# A nanobody interface on an alpha/beta fold hydrolase from Facklamia hominis

The target was an alpha/beta fold hydrolase from Facklamia hominis, represented by a sequence that may be one domain of the protein.

Target sequence: MLLDHVDRLSPDRMIILDGAIITQDFMNTTIEEELAFTRQYIRANQLDMDSDTISTLLKIKFNADCDLFDRALQVPTLLLLADSPEELLEYKRAKVERHRHQTMIKSCFIANTSHDFHTEKPKEIAKAIRDFLSNDV

Starting binder, a 113-residue nanobody (VHH): DVQLVESGGGLVQPGGSLRLSCAASESILTVKYLAWYRQGPGEQRELVAVINFYRITVYADSVKGRFTISRDNAKNMVYLLMSNLRPEDTAVYYCNRFAHTPWGQGTQVTVSS

Residues were numbered sequentially along each chain, without an antibody numbering scheme. The target site comprised a helical face running from acidic Glu33 and Glu34 past Phe37 and Tyr41, an adjoining loop bearing Ile22, Phe26 and Met27, and a patch around Glu87, Leu88 and His115. The nanobody met it with all three complementarity-determining regions (CDRs) and some framework residues.

All structures and binding outcomes described here came from computational prediction rather than measurement. Each trial introduced substitutions into the best design so far, termed the template.

## CDR1, CDR3 and the helical face

In the first trial, the L29K/Y33H substitutions enhanced predicted affinity, and the variant became the template. Binder Tyr33 had hydrogen-bonded to target Glu34, whereas His33 bonded to target Glu33, partly through backbone, and still lay against Phe37. Binder Leu29 had rested on target Glu87, but Lys29 only grazed Met27. Histidine can both donate hydrogen bonds and pack against aromatic rings, which plausibly suited this surface, although neither substitution could be credited alone.

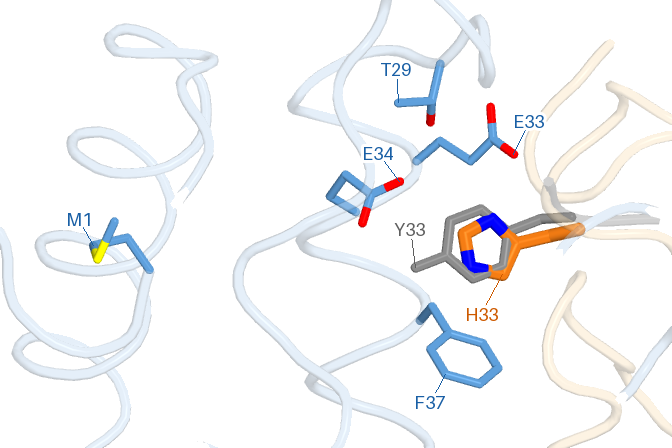
Y33H with target Thr29, Glu33, Glu34 and Phe37; close-ups show the old side chain in gray, the new in orange and target residues in blue. In every panel, a dashed line is a polar contact in that particular model; the description keeps to bonds found in a majority of the models.

When H33I/I56H was assessed, the binder was predicted to underperform the template. Binder Ile33 still touched target Glu33 and Phe37 but made no hydrogen bonds to them. Binder His56 kept isoleucine's contact with target Tyr41, left Phe37, reached His115 and hydrogen-bonded to Asp116. The new contacts may not have offset the polar interactions lost at binder position 33 and at target Arg43.

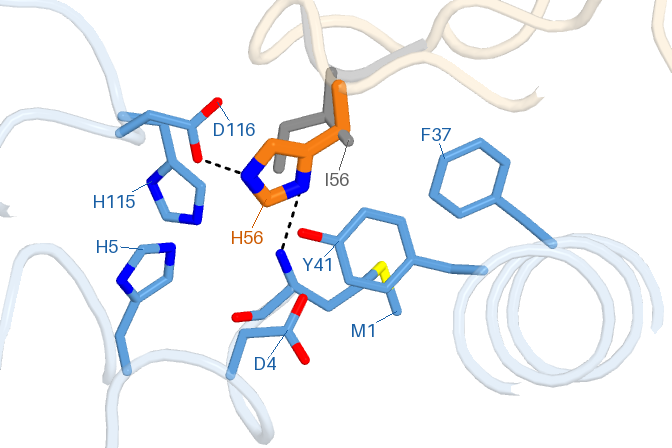
I56H with target Phe37, Tyr41, His115 and Asp116.

With A99Y, modelled binding stayed about level, and the template was retained. Binder Ala99 in CDR3 had scarcely reached target Glu33, while tyrosine lay across Glu32, Glu33 and Ala36. Binder His33 meanwhile lost its backbone hydrogen bond, so the added packing may have been a trade.

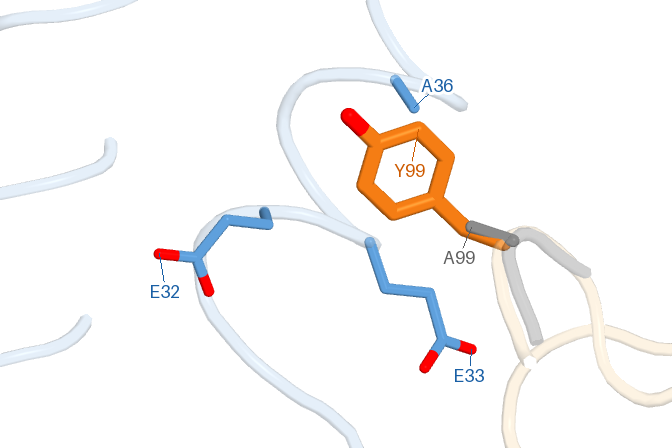
A99Y with target Glu32, Glu33 and Ala36.

The affinity of the H33Y/F98Y variant was estimated to be close to that of the template, and it was not adopted. Restored binder Tyr33 hydrogen-bonded to target Glu34 in place of Glu33. Binder Tyr98 preserved phenylalanine's packing against target Ala36 and Phe37 and added a hydrogen bond to the Ala36 backbone. Either both substitutions were tolerated or their effects cancelled.

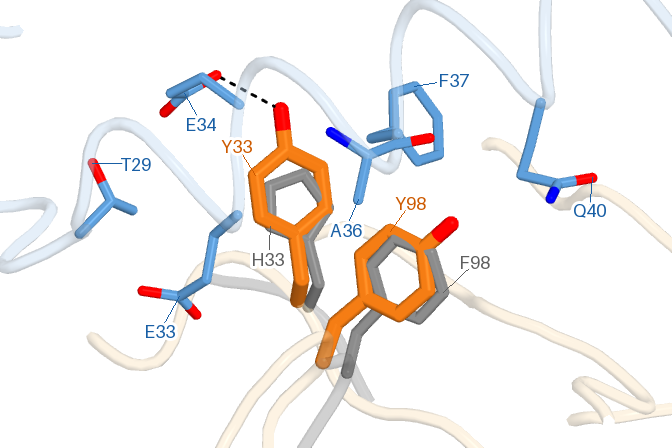
H33Y/F98Y with target Glu33, Glu34, Ala36 and Phe37.

## CDR2 around target Phe37

When N52V was introduced, the predicted result was a severe impairment of binding. Both asparagine and valine contacted target Phe37, but with valine, binder Phe53 and Tyr54 left target Ile22, and binder Arg55 lost its salt bridge to target Glu87. A branched, nonpolar side chain may therefore have disturbed the shape of CDR2.

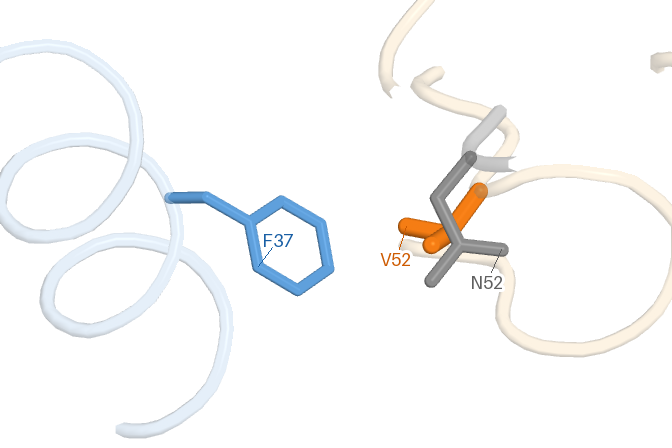
N52V with target Phe37.

For the V50K variant, computed binding strength fell sharply. Binder Val50 had sat against target Phe37, and burying a long, charged lysine beside that ring would probably be costly. The variant could not be placed reliably on the target, so no new contacts were available to support this inference.

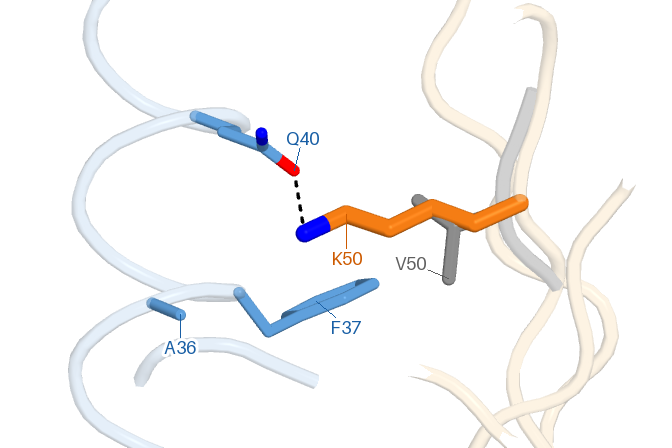
V50K with target Ala36, Phe37 and Gln40.

## CDR2 aromatic residues and neighbouring CDR1 positions

The H33N/F53V substitutions reduced predicted affinity. Binder Asn33 hydrogen-bonded to target Glu33 and Glu34, though without the backbone bond seen with histidine. Binder Phe53 had spanned target Ile22, Met27 and Leu88, and the smaller valine no longer reached Ile22. Poorer filling of this hydrophobic patch was a plausible cause, but it could not be separated from the CDR1 change.

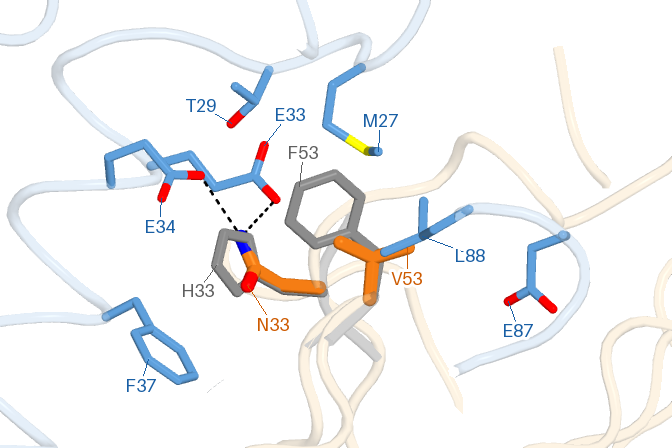
H33N/F53V with target Met27, Glu33, Glu34, Phe37 and Leu88.

On assessment of V31M/Y54T, the modelled binder fared worse than the template. Binder Val31 had only brushed target Met27, and methionine found no lasting partner. Binder Thr54 kept the contact with target His115 but gave up those that tyrosine had made with Ile22 and Leu88. Loss of the large ring seemed the likelier explanation, although it was not tested alone.

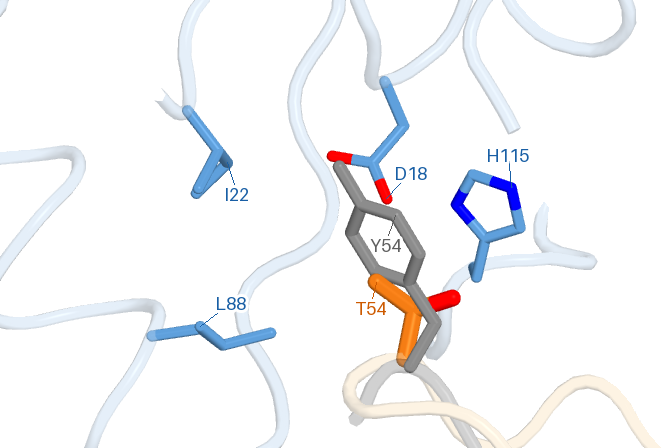
Y54T with target Asp18, Ile22, Leu88 and His115.

Predicted binding held steady with Y59F, which was not carried forward. Binder residue 59 made a backbone hydrogen bond with target Arg43 both before and after, so the tyrosine hydroxyl appeared to be dispensable.

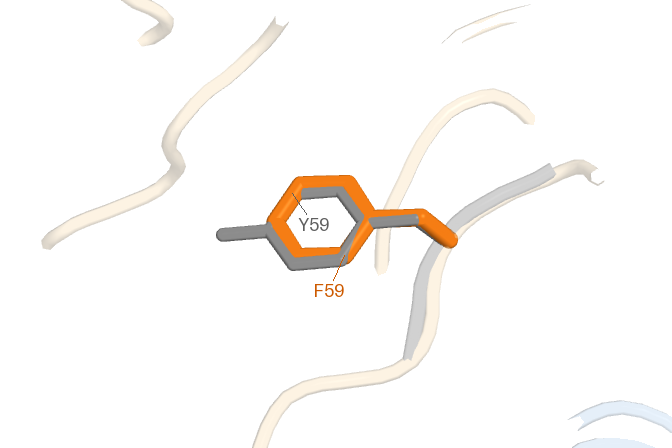
Y59F, with no target residue near enough to be drawn.

## CDR1, binder Arg55 and the target's acidic residues

The affinity of the H33E variant was estimated to be lower than that of the template. The binder's new glutamate still touched target Phe37, but it lost histidine's hydrogen bonds to target Glu33 and lay close to target Glu34. A carboxylate cannot donate hydrogen bonds, and repulsion between like charges probably added to the cost.

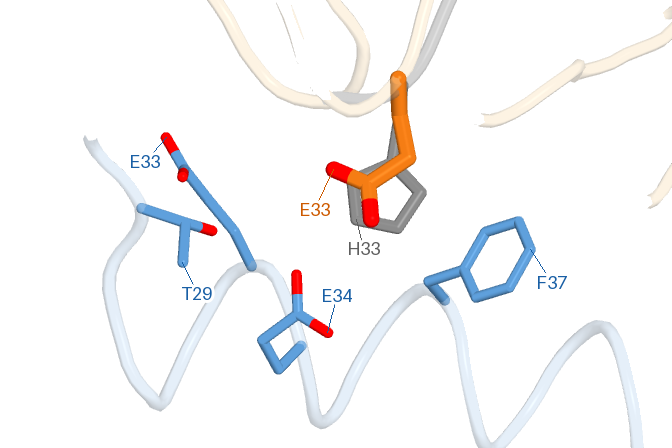
H33E with target Thr29, Glu33, Glu34 and Phe37.

Introducing K32P/R55G was predicted to impair binding. Binder Lys32 had formed a salt bridge with target Glu34, and binder Arg55 another with target Glu87. Proline merely rested against target Asn28 and Thr29, and glycine held no stable contact. Hydrogen bonds from binder His33, Tyr59 and Asn73 were also lost. Both the missing charges and altered loop flexibility could have contributed.

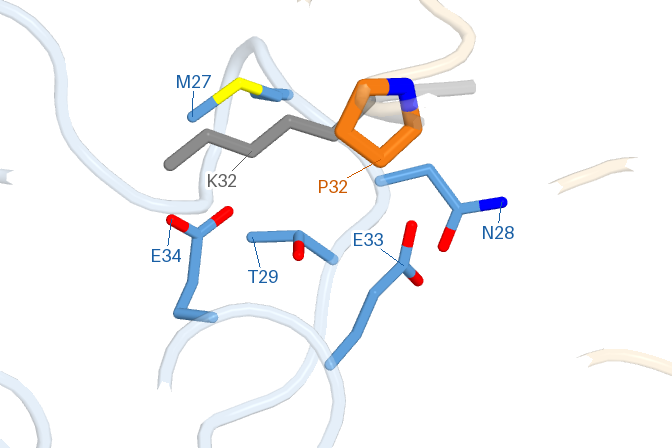
K32P with target Met27, Asn28, Thr29 and Glu34.

For the V31I variant, the expected strength of binding persisted, and the template was unchanged. Binder Val31 had made glancing contact with target Met27, and isoleucine did no more against Asn28, consistent with a conservative change at the rim of the interface.

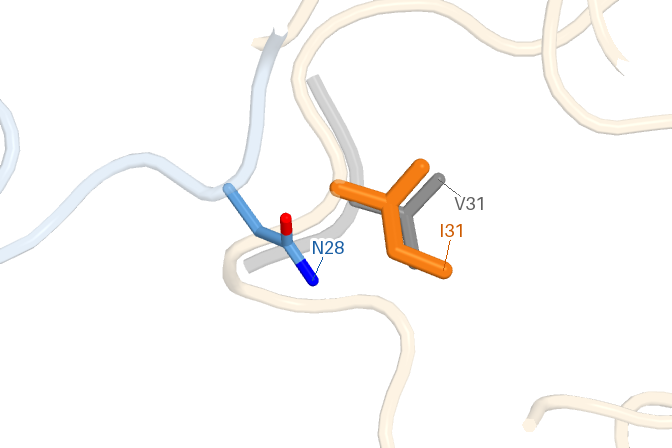
V31I with target Asn28.

The K32Y/A99T substitutions lowered computed affinity. Binder Tyr32 preserved lysine's packing against target Met27, Thr29 and Glu34, but replaced the Glu34 salt bridge with a hydrogen bond. Binder Thr99, like alanine, hardly met the target, and binder Phe53 and Tyr54 lost contact with target Ile22. The result suggested a role for the charge of binder Lys32 without isolating it.

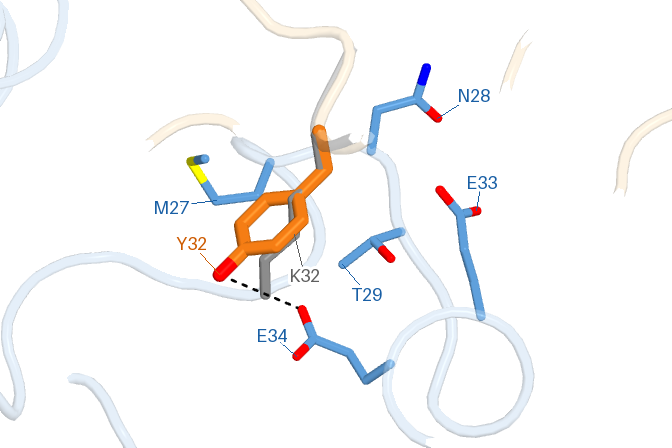
K32Y with target Met27, Asn28, Thr29 and Glu34.

Assessed with H33N/R55K, the binder underperformed the template in the prediction. Binder Asn33 again hydrogen-bonded to target Glu33 and Glu34 without the backbone bond. Binder Lys55 only skimmed target Pro85, against which arginine had packed, and formed no salt bridge with Glu87. Arginine's reach and broad guanidinium group may have mattered beyond its charge, though either substitution could have caused the decline.

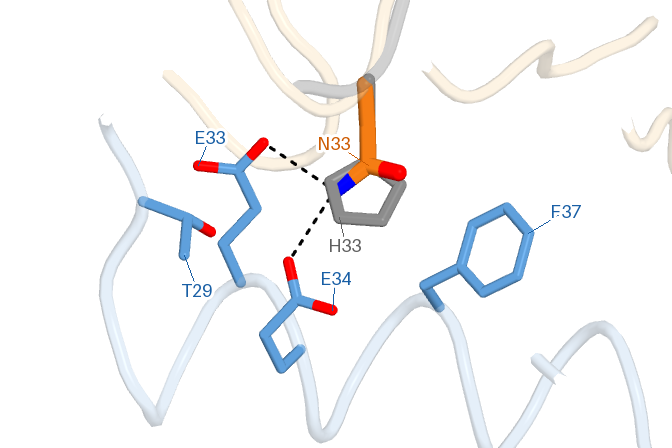
H33N with target Thr29, Glu33, Glu34 and Phe37.

## The helical face and its adjoining loop

With V58F, predicted binding rose, and this variant became the template. Binder Val58 had contacted target Phe37, Gln40 and Tyr41; phenylalanine kept these partners and extended to Ala44, probably covering the largely nonpolar surface more fully. Elsewhere, binder Lys32 gained a backbone hydrogen bond with target Asn28, and binder Arg97 a salt bridge with target Glu33. The gain came although binder Ile56 left target Tyr41 and binder His33 and Tyr59 lost their backbone hydrogen bonds.

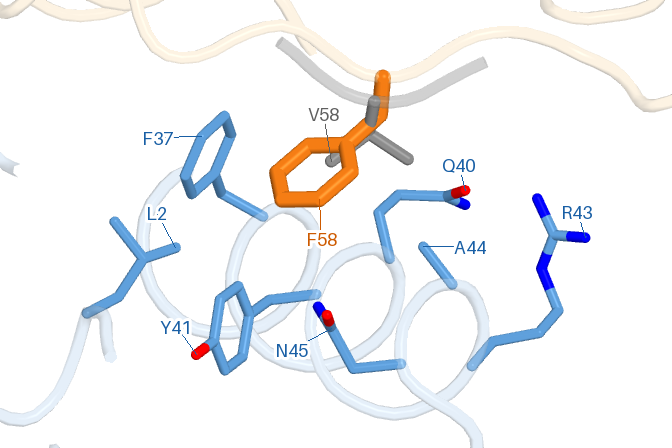
V58F with target Phe37, Gln40, Tyr41 and Ala44.

The affinity of the T30Y/K32L variant was estimated to be far below that of the new template. Binder Thr30 had lain against target Phe26, binder Lys32 had paired with target Glu34, and both had made backbone hydrogen bonds with target Asn28. No dependable binding geometry emerged for the variant, so crowding by tyrosine and loss of the lysine charge remained conjectures.

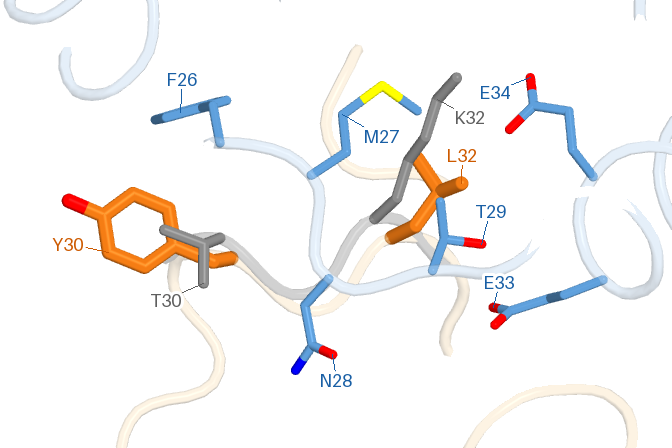
T30Y/K32L with target Phe26, Met27, Asn28 and Glu34.

When N52D was introduced, the predicted verdict was no appreciable change, and the template was kept. Binder Asp52 touched target Phe37 more lightly than asparagine had. Since valine had kept that contact yet fared much worse, a small polar side chain, perhaps supporting the loop, appeared more important here than packing.

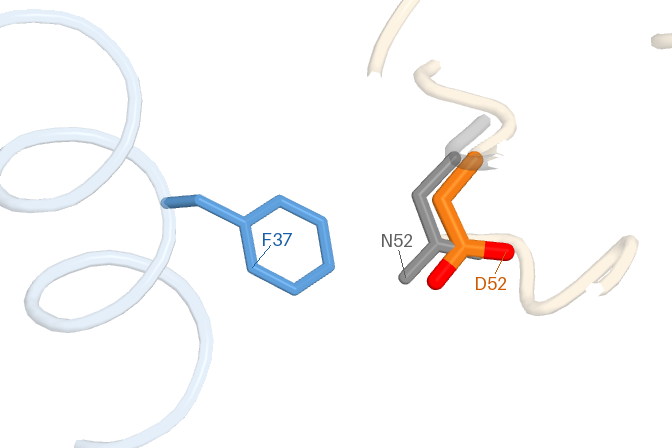
N52D with target Phe37.

## The interface as a whole

The best design carried L29K/Y33H/V58F. It was predicted to bind far better than the starting nanobody, with moderate confidence in the modelled interface.

Final sequence: DVQLVESGGGLVQPGGSLRLSCAASESIKTVKHLAWYRQGPGEQRELVAVINFYRITFYADSVKGRFTISRDNAKNMVYLLMSNLRPEDTAVYYCNRFAHTPWGQGTQVTVSS

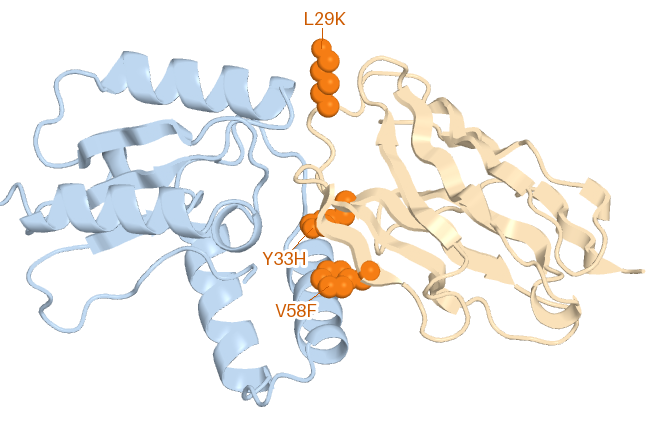
The final complex, with the target in pale blue, the binder in pale orange and the side chains from L29K/Y33H/V58F as orange spheres.

The predictions favored nonpolar cover around target Phe37, supplied by binder Val50, Phe98 and Phe58, the last being the only substitution to bring a gain on its own. They also favored large aromatic side chains at binder positions 53 and 54, against target Ile22 and Leu88, and retention of binder Lys32 and Arg55 opposite target Glu34 and Glu87, although these preferences rested on paired substitutions. Binder position 33 appeared best served by a hydrogen-bonding ring, histidine or possibly tyrosine, and position 52 by asparagine or aspartate. Isoleucine at binder position 31, phenylalanine at 59 and tyrosine at 99 were tolerated without benefit.

On the same predicted evidence, the binder changes to avoid were lysine at position 50, valine at 52, glutamate at 33 and the T30Y/K32L pair, along with combinations that shrank the aromatic residues at 53 and 54 or removed the salt bridges to target Glu34 and Glu87.